Biochemist: The site on this PilZ domain-containing protein from Neptunomonas mixes greasy helical surface with charged side chains. How does a minibinder cover the first without stranding the second away from water?

The target is: MASDLTQGYIRHPSEIPTQISLCSRSAFSHNTESSSGNIGVSLYTDHFYAIGTALEIRIRLTETDFIASGHVAWCIPERDGRFRTGLVFDDPDTAYAVRMIEQVCHIEQYRKEVEQREGRHLSQEDAASEWILRYAKDFPTLDSHTHP

The starting binder is: QGEEELLELLRREGNSFLGPIFRAILSILKKAKKESKSEEEALEKAEELFDALDIPPKFRELFKRIIRQ

Folding the sequences together gives this model.
Amino acid sequence: MASDLTQGYIRHPSEIPTQISLCSRSAFSHNTESSSGNIGVSLYTDHFYAIGTALEIRIRLTETDFIASGHVAWCIPERDGRFRTGLVFDDPDTAYAVRMIEQVCHIEQYRKEVEQREGRHLSQEDAASEWILRYAKDFPTLDSHTHP
Amino acid sequence: QGEEELLELLRREGNSFLGPIFRAILSILKKAKKESKSEEEALEKAEELFDALDIPPKFRELFKRIIRQ
């Protein structure tokens, strides 16, 4: 109730596929100072990842893949043998891009849910309009996640 | 064609993944402009939307130029 590792993290929609890989570049910059431009994303992974592990995510929602690198803040097992993993993106430009692409992912999830439940076939633009009006103000903002 | 200029800027900056949400924003702003009594009112609604979506200043100015057209 008062202590929730996922608080402030964007929950990646399970219906939108991601590809997770270890970052091959150990030269990921440590020049990122404590800044107001980071974001957290939680998602399911098939493997355990130690805290601090650098991961690359790839999302195939648009015609062009979105790719970003972040690090593991927490990773806990789930009953189904998968893991719930919290990623943090500290580079301010990366964090902003991640926040924006996750909004696109949630809009697509919304579009699919409306089609399934109501039989309404929304365009991407109409789904985005509805989602923005109904849910966007509750979407996690930059620096909204915490680690007690 | 303000929309095409916006999408081309996204493409040039490597931000093509923002296309769908930016098209939605433009659609919302066009409706707001149509329903507003003045350009000032339309721009106020635009700023509220930009704040809710955390839109960077450079894109905000582009959207506002489109609204003013």

Structural biologist: Every structure and outcome here is a prediction, with no measured affinity behind it. Initially, binder helix 2 lays F17, L18, I21 and I28 across the target's F66, A97, M100, V104, S129 and I132. Binder L53, in helix 3, and the following loop extend the interface to target Y96 and R99.

Biochemist: Might the A24K variant be expected to bind more poorly?

Structural biologist: Yes, poorer binding is expected. Binder A24, in helix 2, only grazes target E125 and A128, and with lysine the binder cannot be placed reliably. Perhaps a long, charged side chain lacks room there.

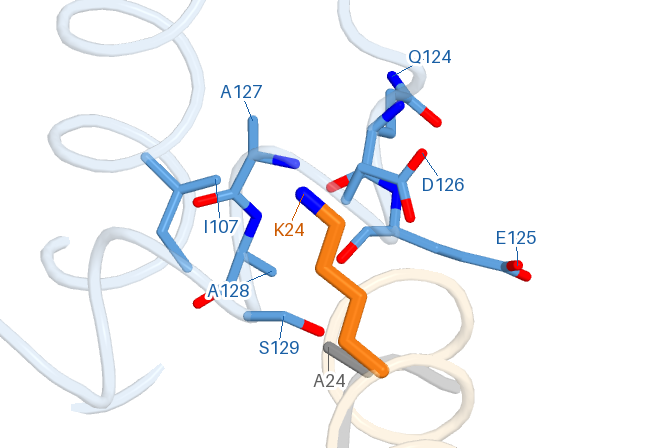
A24K is overlaid on the earlier pose near target E125 and A128, with the old side chain gray, the new orange and target residues blue. Each close-up shows one of several predicted models, with close polar atoms joined by dashes; the text follows the consensus of the predictions, so the two can differ.

Biochemist: Would you keep F17L+A24K or drop it?

Structural biologist: Drop it; predicted binding suffers badly, and no dependable pose emerges. Binder F17 rests against target F66 and A97 in the baseline. Since the pair fares worse than A24K alone, losing that aromatic ring probably adds harm.

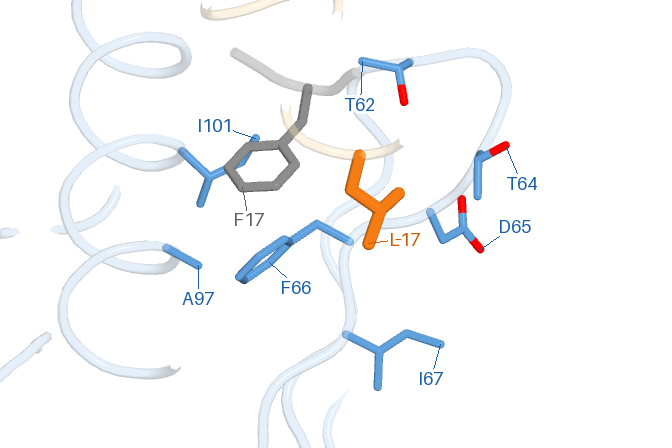
F17L is shown near target F66, A97 and I101.

Biochemist: Does P20E+L53Y strengthen or weaken the complex?

Structural biologist: It weakens the modelled complex. In the baseline, P20 in binder helix 2 skims target Q124, while binder L53 touches target I132 and makes a backbone hydrogen bond to R99. The variant's placement is too uncertain to explain the loss.

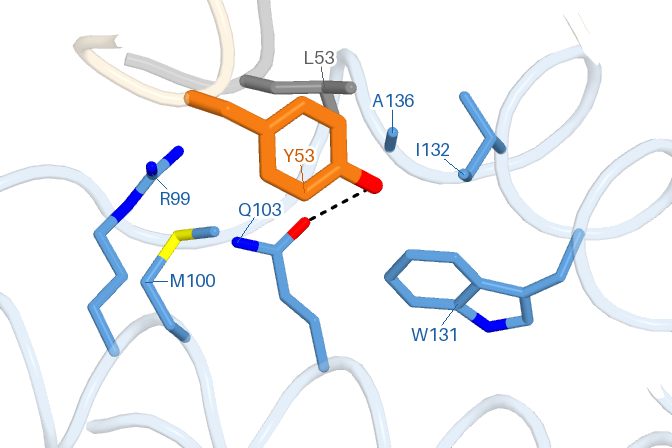
L53Y is shown among target R99, W131 and I132.

Biochemist: Should we expect poorer binding from S27R+L53M?

Structural biologist: No; it should bind better, and becomes the baseline. Binder S27, in helix 2, has no steady partner, whereas arginine forms salt bridges with target E125 and D126. Methionine keeps leucine's contacts. Pairing with that acidic patch plausibly helps, though the substitutions arrive together.

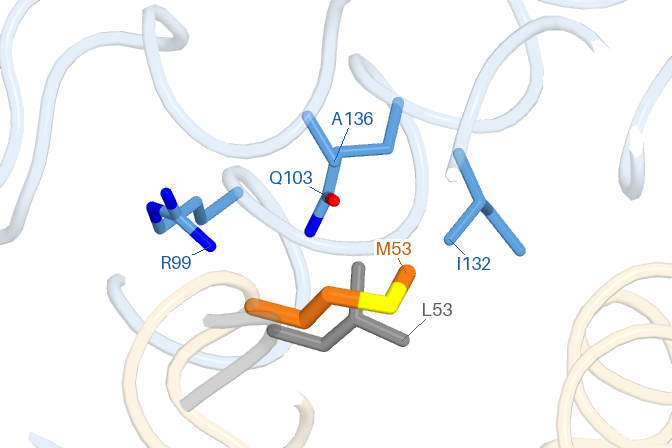
L53M is shown beside target R99 and I132.

Biochemist: Is R23M+A24L one to keep or drop?

Structural biologist: Drop it; computed binding suffers. Methionine gives up the salt bridge from R23, in binder helix 2, to target E125. Leucine meets target Q124 and A128 where alanine meets A128 and S129. The pose shifts, and binder R27 loses its bridge to target D126. Lost charge or added bulk could be responsible.

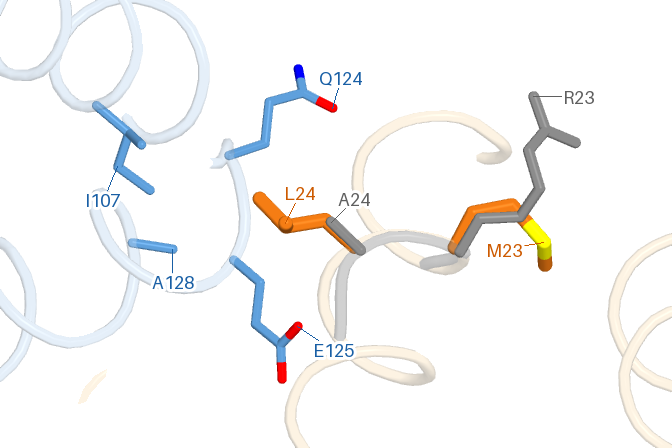
R23M+A24L is shown near target Q124, E125 and A128, with the old binder overlaid on the new pose.

Biochemist: Does M53F make the complex stronger or weaker?

Structural biologist: Weaker, by prediction. The ring retains target I132 and adds M100, Q103 and W131, but the backbone hydrogen bond to target R99 disappears, as does binder D54's packing against that arginine. A rigid ring may disturb the end of helix 3 despite touching more residues.

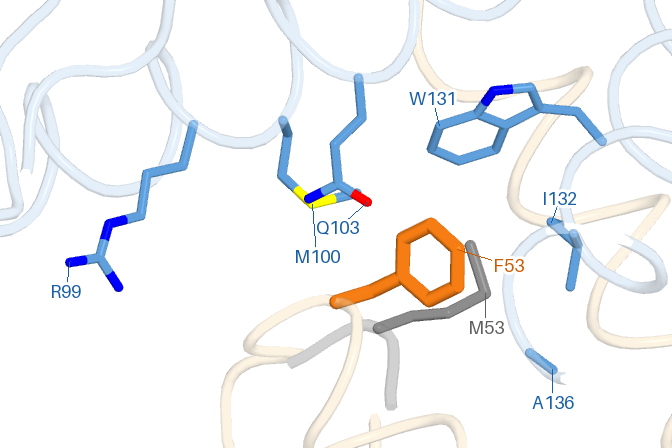
M53F is shown among target R99, M100, Q103, W131 and I132.

Biochemist: Might R23A+R27H bind more poorly?

Structural biologist: Yes, poorer binding is expected. The salt bridges to target E125 and D126 vanish, leaving only glancing contacts. Alanine is neutral and histidine mostly so, which likely leaves the acidic patch without a partner.

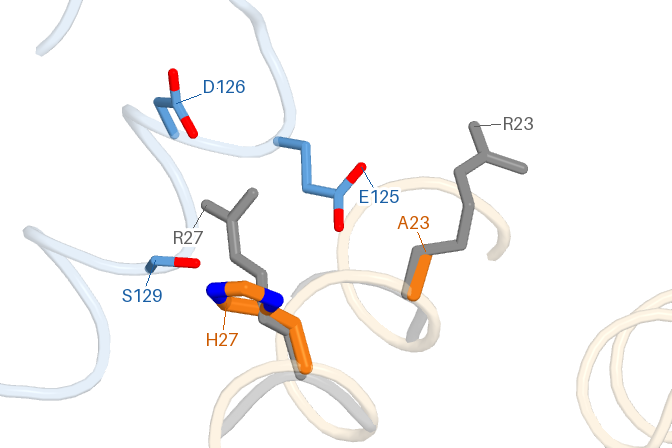
R23A+R27H is shown opposite target E125, D126 and S129.

Biochemist: Would you keep or drop L49M+D54E?

Structural biologist: Either way; predicted binding hardly shifts, so the baseline stays. Methionine, in binder helix 3, firms up a marginal contact with target I132. Glutamate, in the loop, keeps aspartate's salt bridge to target R99, reaches T141 and hydrogen-bonds to the L142 backbone. These additions bring no evident benefit.

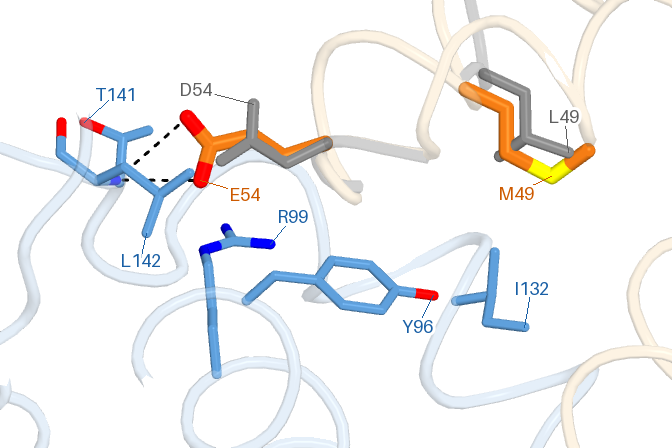
L49M+D54E is shown with target R99, I132, T141 and L142.

Biochemist: Does A24E strengthen or weaken the complex?

Structural biologist: It greatly weakens the predicted complex, leaving no trustworthy pose. Binder A24 now nestles against target A128 and S129. Glutamate probably crowds that spot and may be repelled by target E125 and D126. Lysine also hurts, so the sign of the charge cannot be the whole explanation.

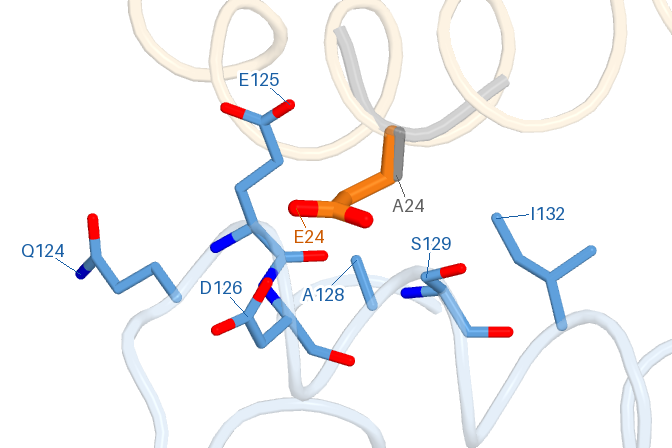
A24E is overlaid on the earlier pose near target E125, D126, A128 and S129.

Biochemist: Would you expect N15F to bind more poorly?

Structural biologist: No; it should bind far better, and is carried forward. The asparagine, in binder helix 2, makes no lasting contact, while phenylalanine lies against target Y96 and A97. Binder F17 also gains target T62 and M100. Burying more nonpolar surface is the likely benefit.

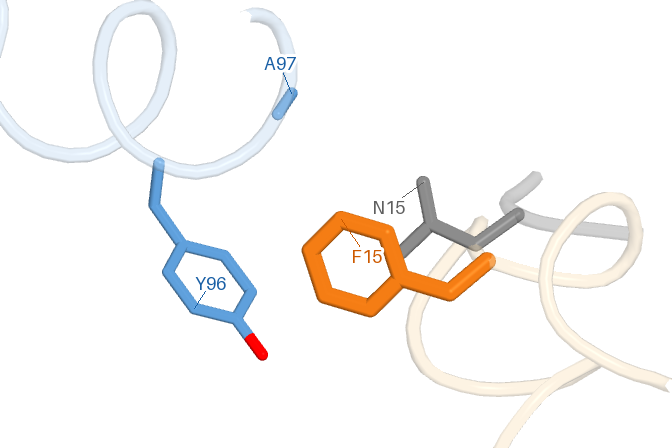
N15F is shown beside target Y96 and A97.

Biochemist: Do we keep Q1S+P56I or drop it?

Structural biologist: Keep it as the baseline; modelled binding improves. Binder position 1 has no steady contact before or after, and isoleucine, like proline, meets target Y96 from the loop. Binder M53 gains target W131 and a backbone hydrogen bond to Q103. Replacing proline may let the backbone settle, but neither substitution is tested alone.

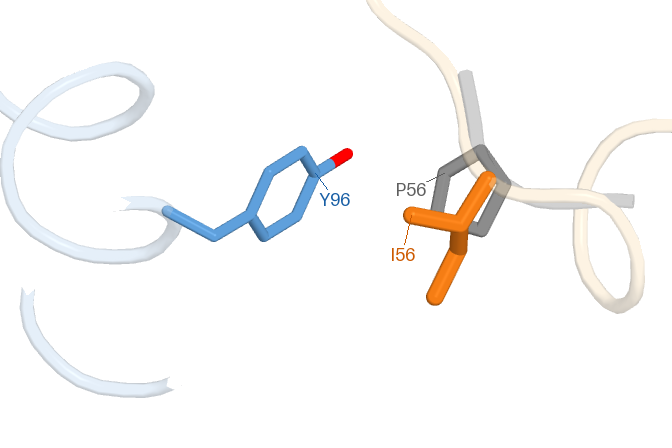
P56I is shown next to target Y96.

Biochemist: Does M53L tighten or loosen the complex?

Structural biologist: Neither appreciably, by prediction, so methionine stays. Leucine keeps target I132 and trades Q103 and W131 for A136, while binder I56 gains a backbone hydrogen bond to target Y96. This neutral reversal suggests that S27R drives the earlier paired gain, although the background has changed.

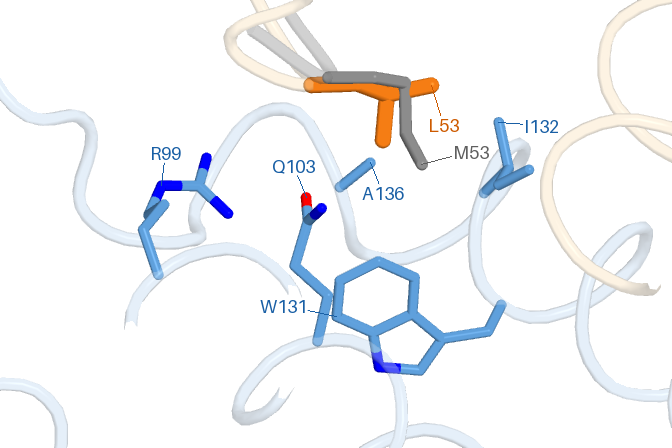
M53L is shown among target Q103, W131, I132 and A136.

Biochemist: Might D54Y be expected to bind more poorly?

Structural biologist: No; predicted binding is similar, and aspartate stays. Tyrosine loses the salt bridge to target R99 but preserves packing against Y96 and R99 and the backbone hydrogen bond to Y96. The charge seems dispensable.

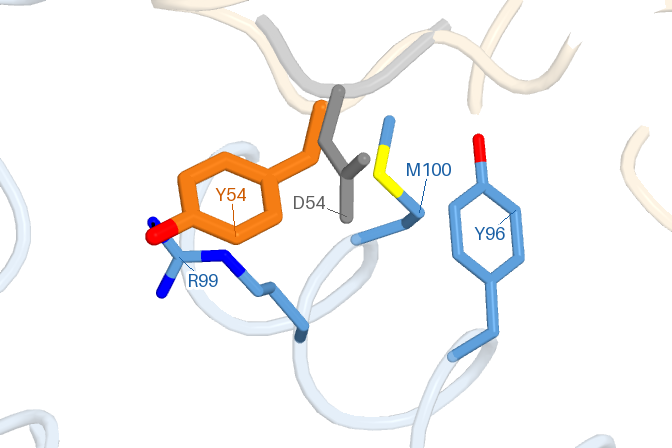
D54Y is shown beside target Y96 and R99.

Biochemist: Would you keep P20Q+I28V or drop it?

Structural biologist: Drop it; computed binding suffers. Glutamine merely brushes target Q124, where proline sits snugly. Valine retains target I132 and L133 and adds S129, while binder M53 exchanges target W131 for A136. These mixed changes don't identify a cause.

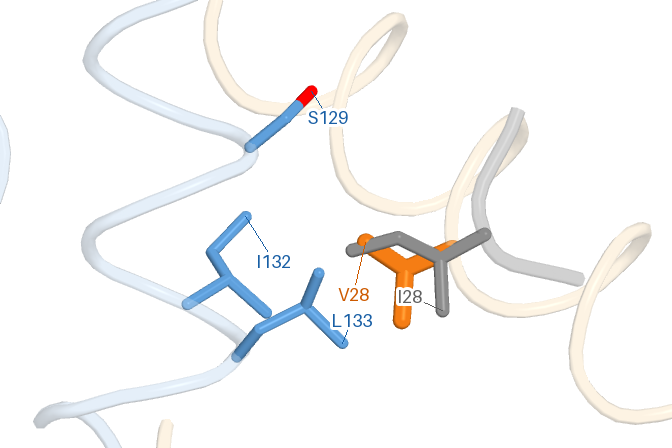
I28V is shown near target S129, I132 and L133.

Biochemist: Does A24G+R27K strengthen or weaken the complex?

Structural biologist: It is predicted to weaken it. Glycine removes the methyl group resting on target A128 and S129, and generally destabilizes helices. Lysine bridges only target D126, whereas arginine also engages E125. Either substitution could account for the loss.

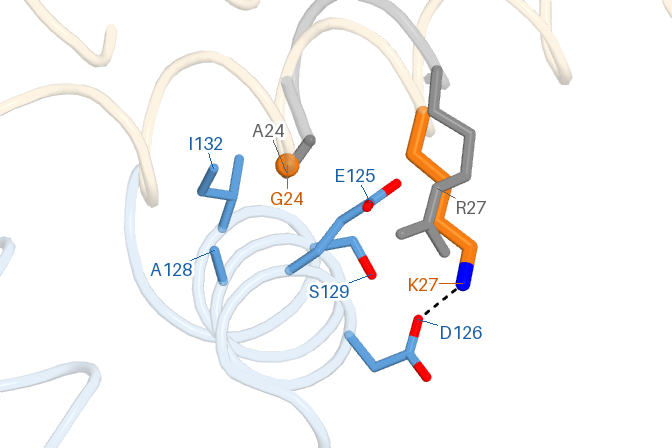
A24G+R27K is shown with target E125, D126, A128 and S129.

Biochemist: Should L18D+P20R bind more poorly?

Structural biologist: Yes, far poorer binding is expected. Binder L18 covers target M100; aspartate instead lies against T62 and V104. Arginine keeps target Q124 and adds V104 and a salt bridge to E108, but binder F15 loses target Y96 and A97. That loss, and a carboxylate on greasy surface, may outweigh the new bridge.

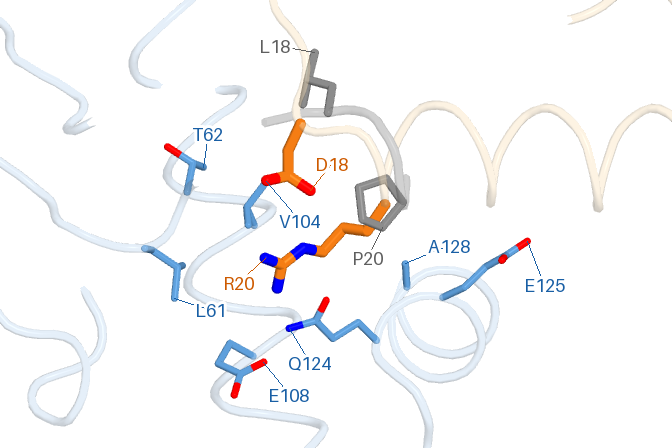
L18D+P20R is shown near target T62, V104, E108 and Q124.

Biochemist: Which design comes out best overall?

Structural biologist: The one carrying Q1S+N15F+S27R+L53M+P56I, which has a confidently modelled interface and is predicted to bind far better than the start.

Its sequence is: SGEEELLELLRREGFSFLGPIFRAILRILKKAKKESKSEEEALEKAEELFDAMDIIPKFRELFKRIIRQ

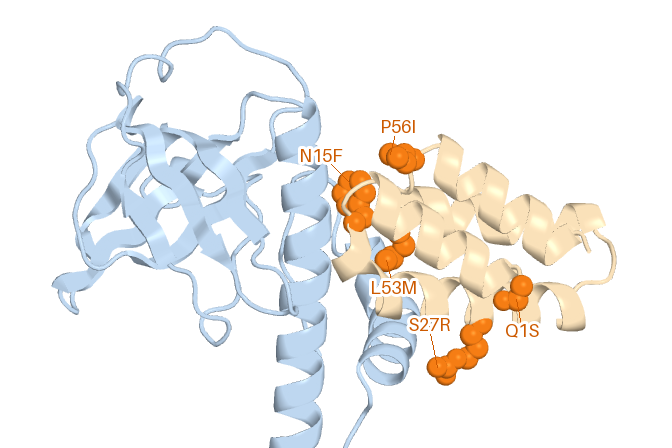
The final complex shows the target in pale blue and the binder in pale orange, with side chains changed from the start as orange spheres.

Biochemist: So what does this target want from a binder?

Structural biologist: The predictions favor a nonpolar face on helix 2, bordered by positive charge. Aromatic binder F15 covers target Y96 and A97, the clearest single gain, and binder F17 meets target T62, F66, M100 and I101. The binder's aliphatic L18, I21 and I28 continue over target M100, V104, I107, I132 and L133. Arginines at binder positions 23 and 27 pair with the target's E125 and D126 patch, with a small alanine at 24 between them.

Beyond that helix, binder position 53 suits methionine or leucine against target I132, position 54 tolerates aspartate, glutamate or tyrosine, and isoleucine at 56 fits against target Y96.

In the binder, the predictions argue against long, charged side chains at 24 and an aromatic ring at 53. Less certainly, because the evidence comes from paired substitutions, they discourage removing the arginines, putting charge at 18, replacing P20, or shrinking F17, A24 or I28.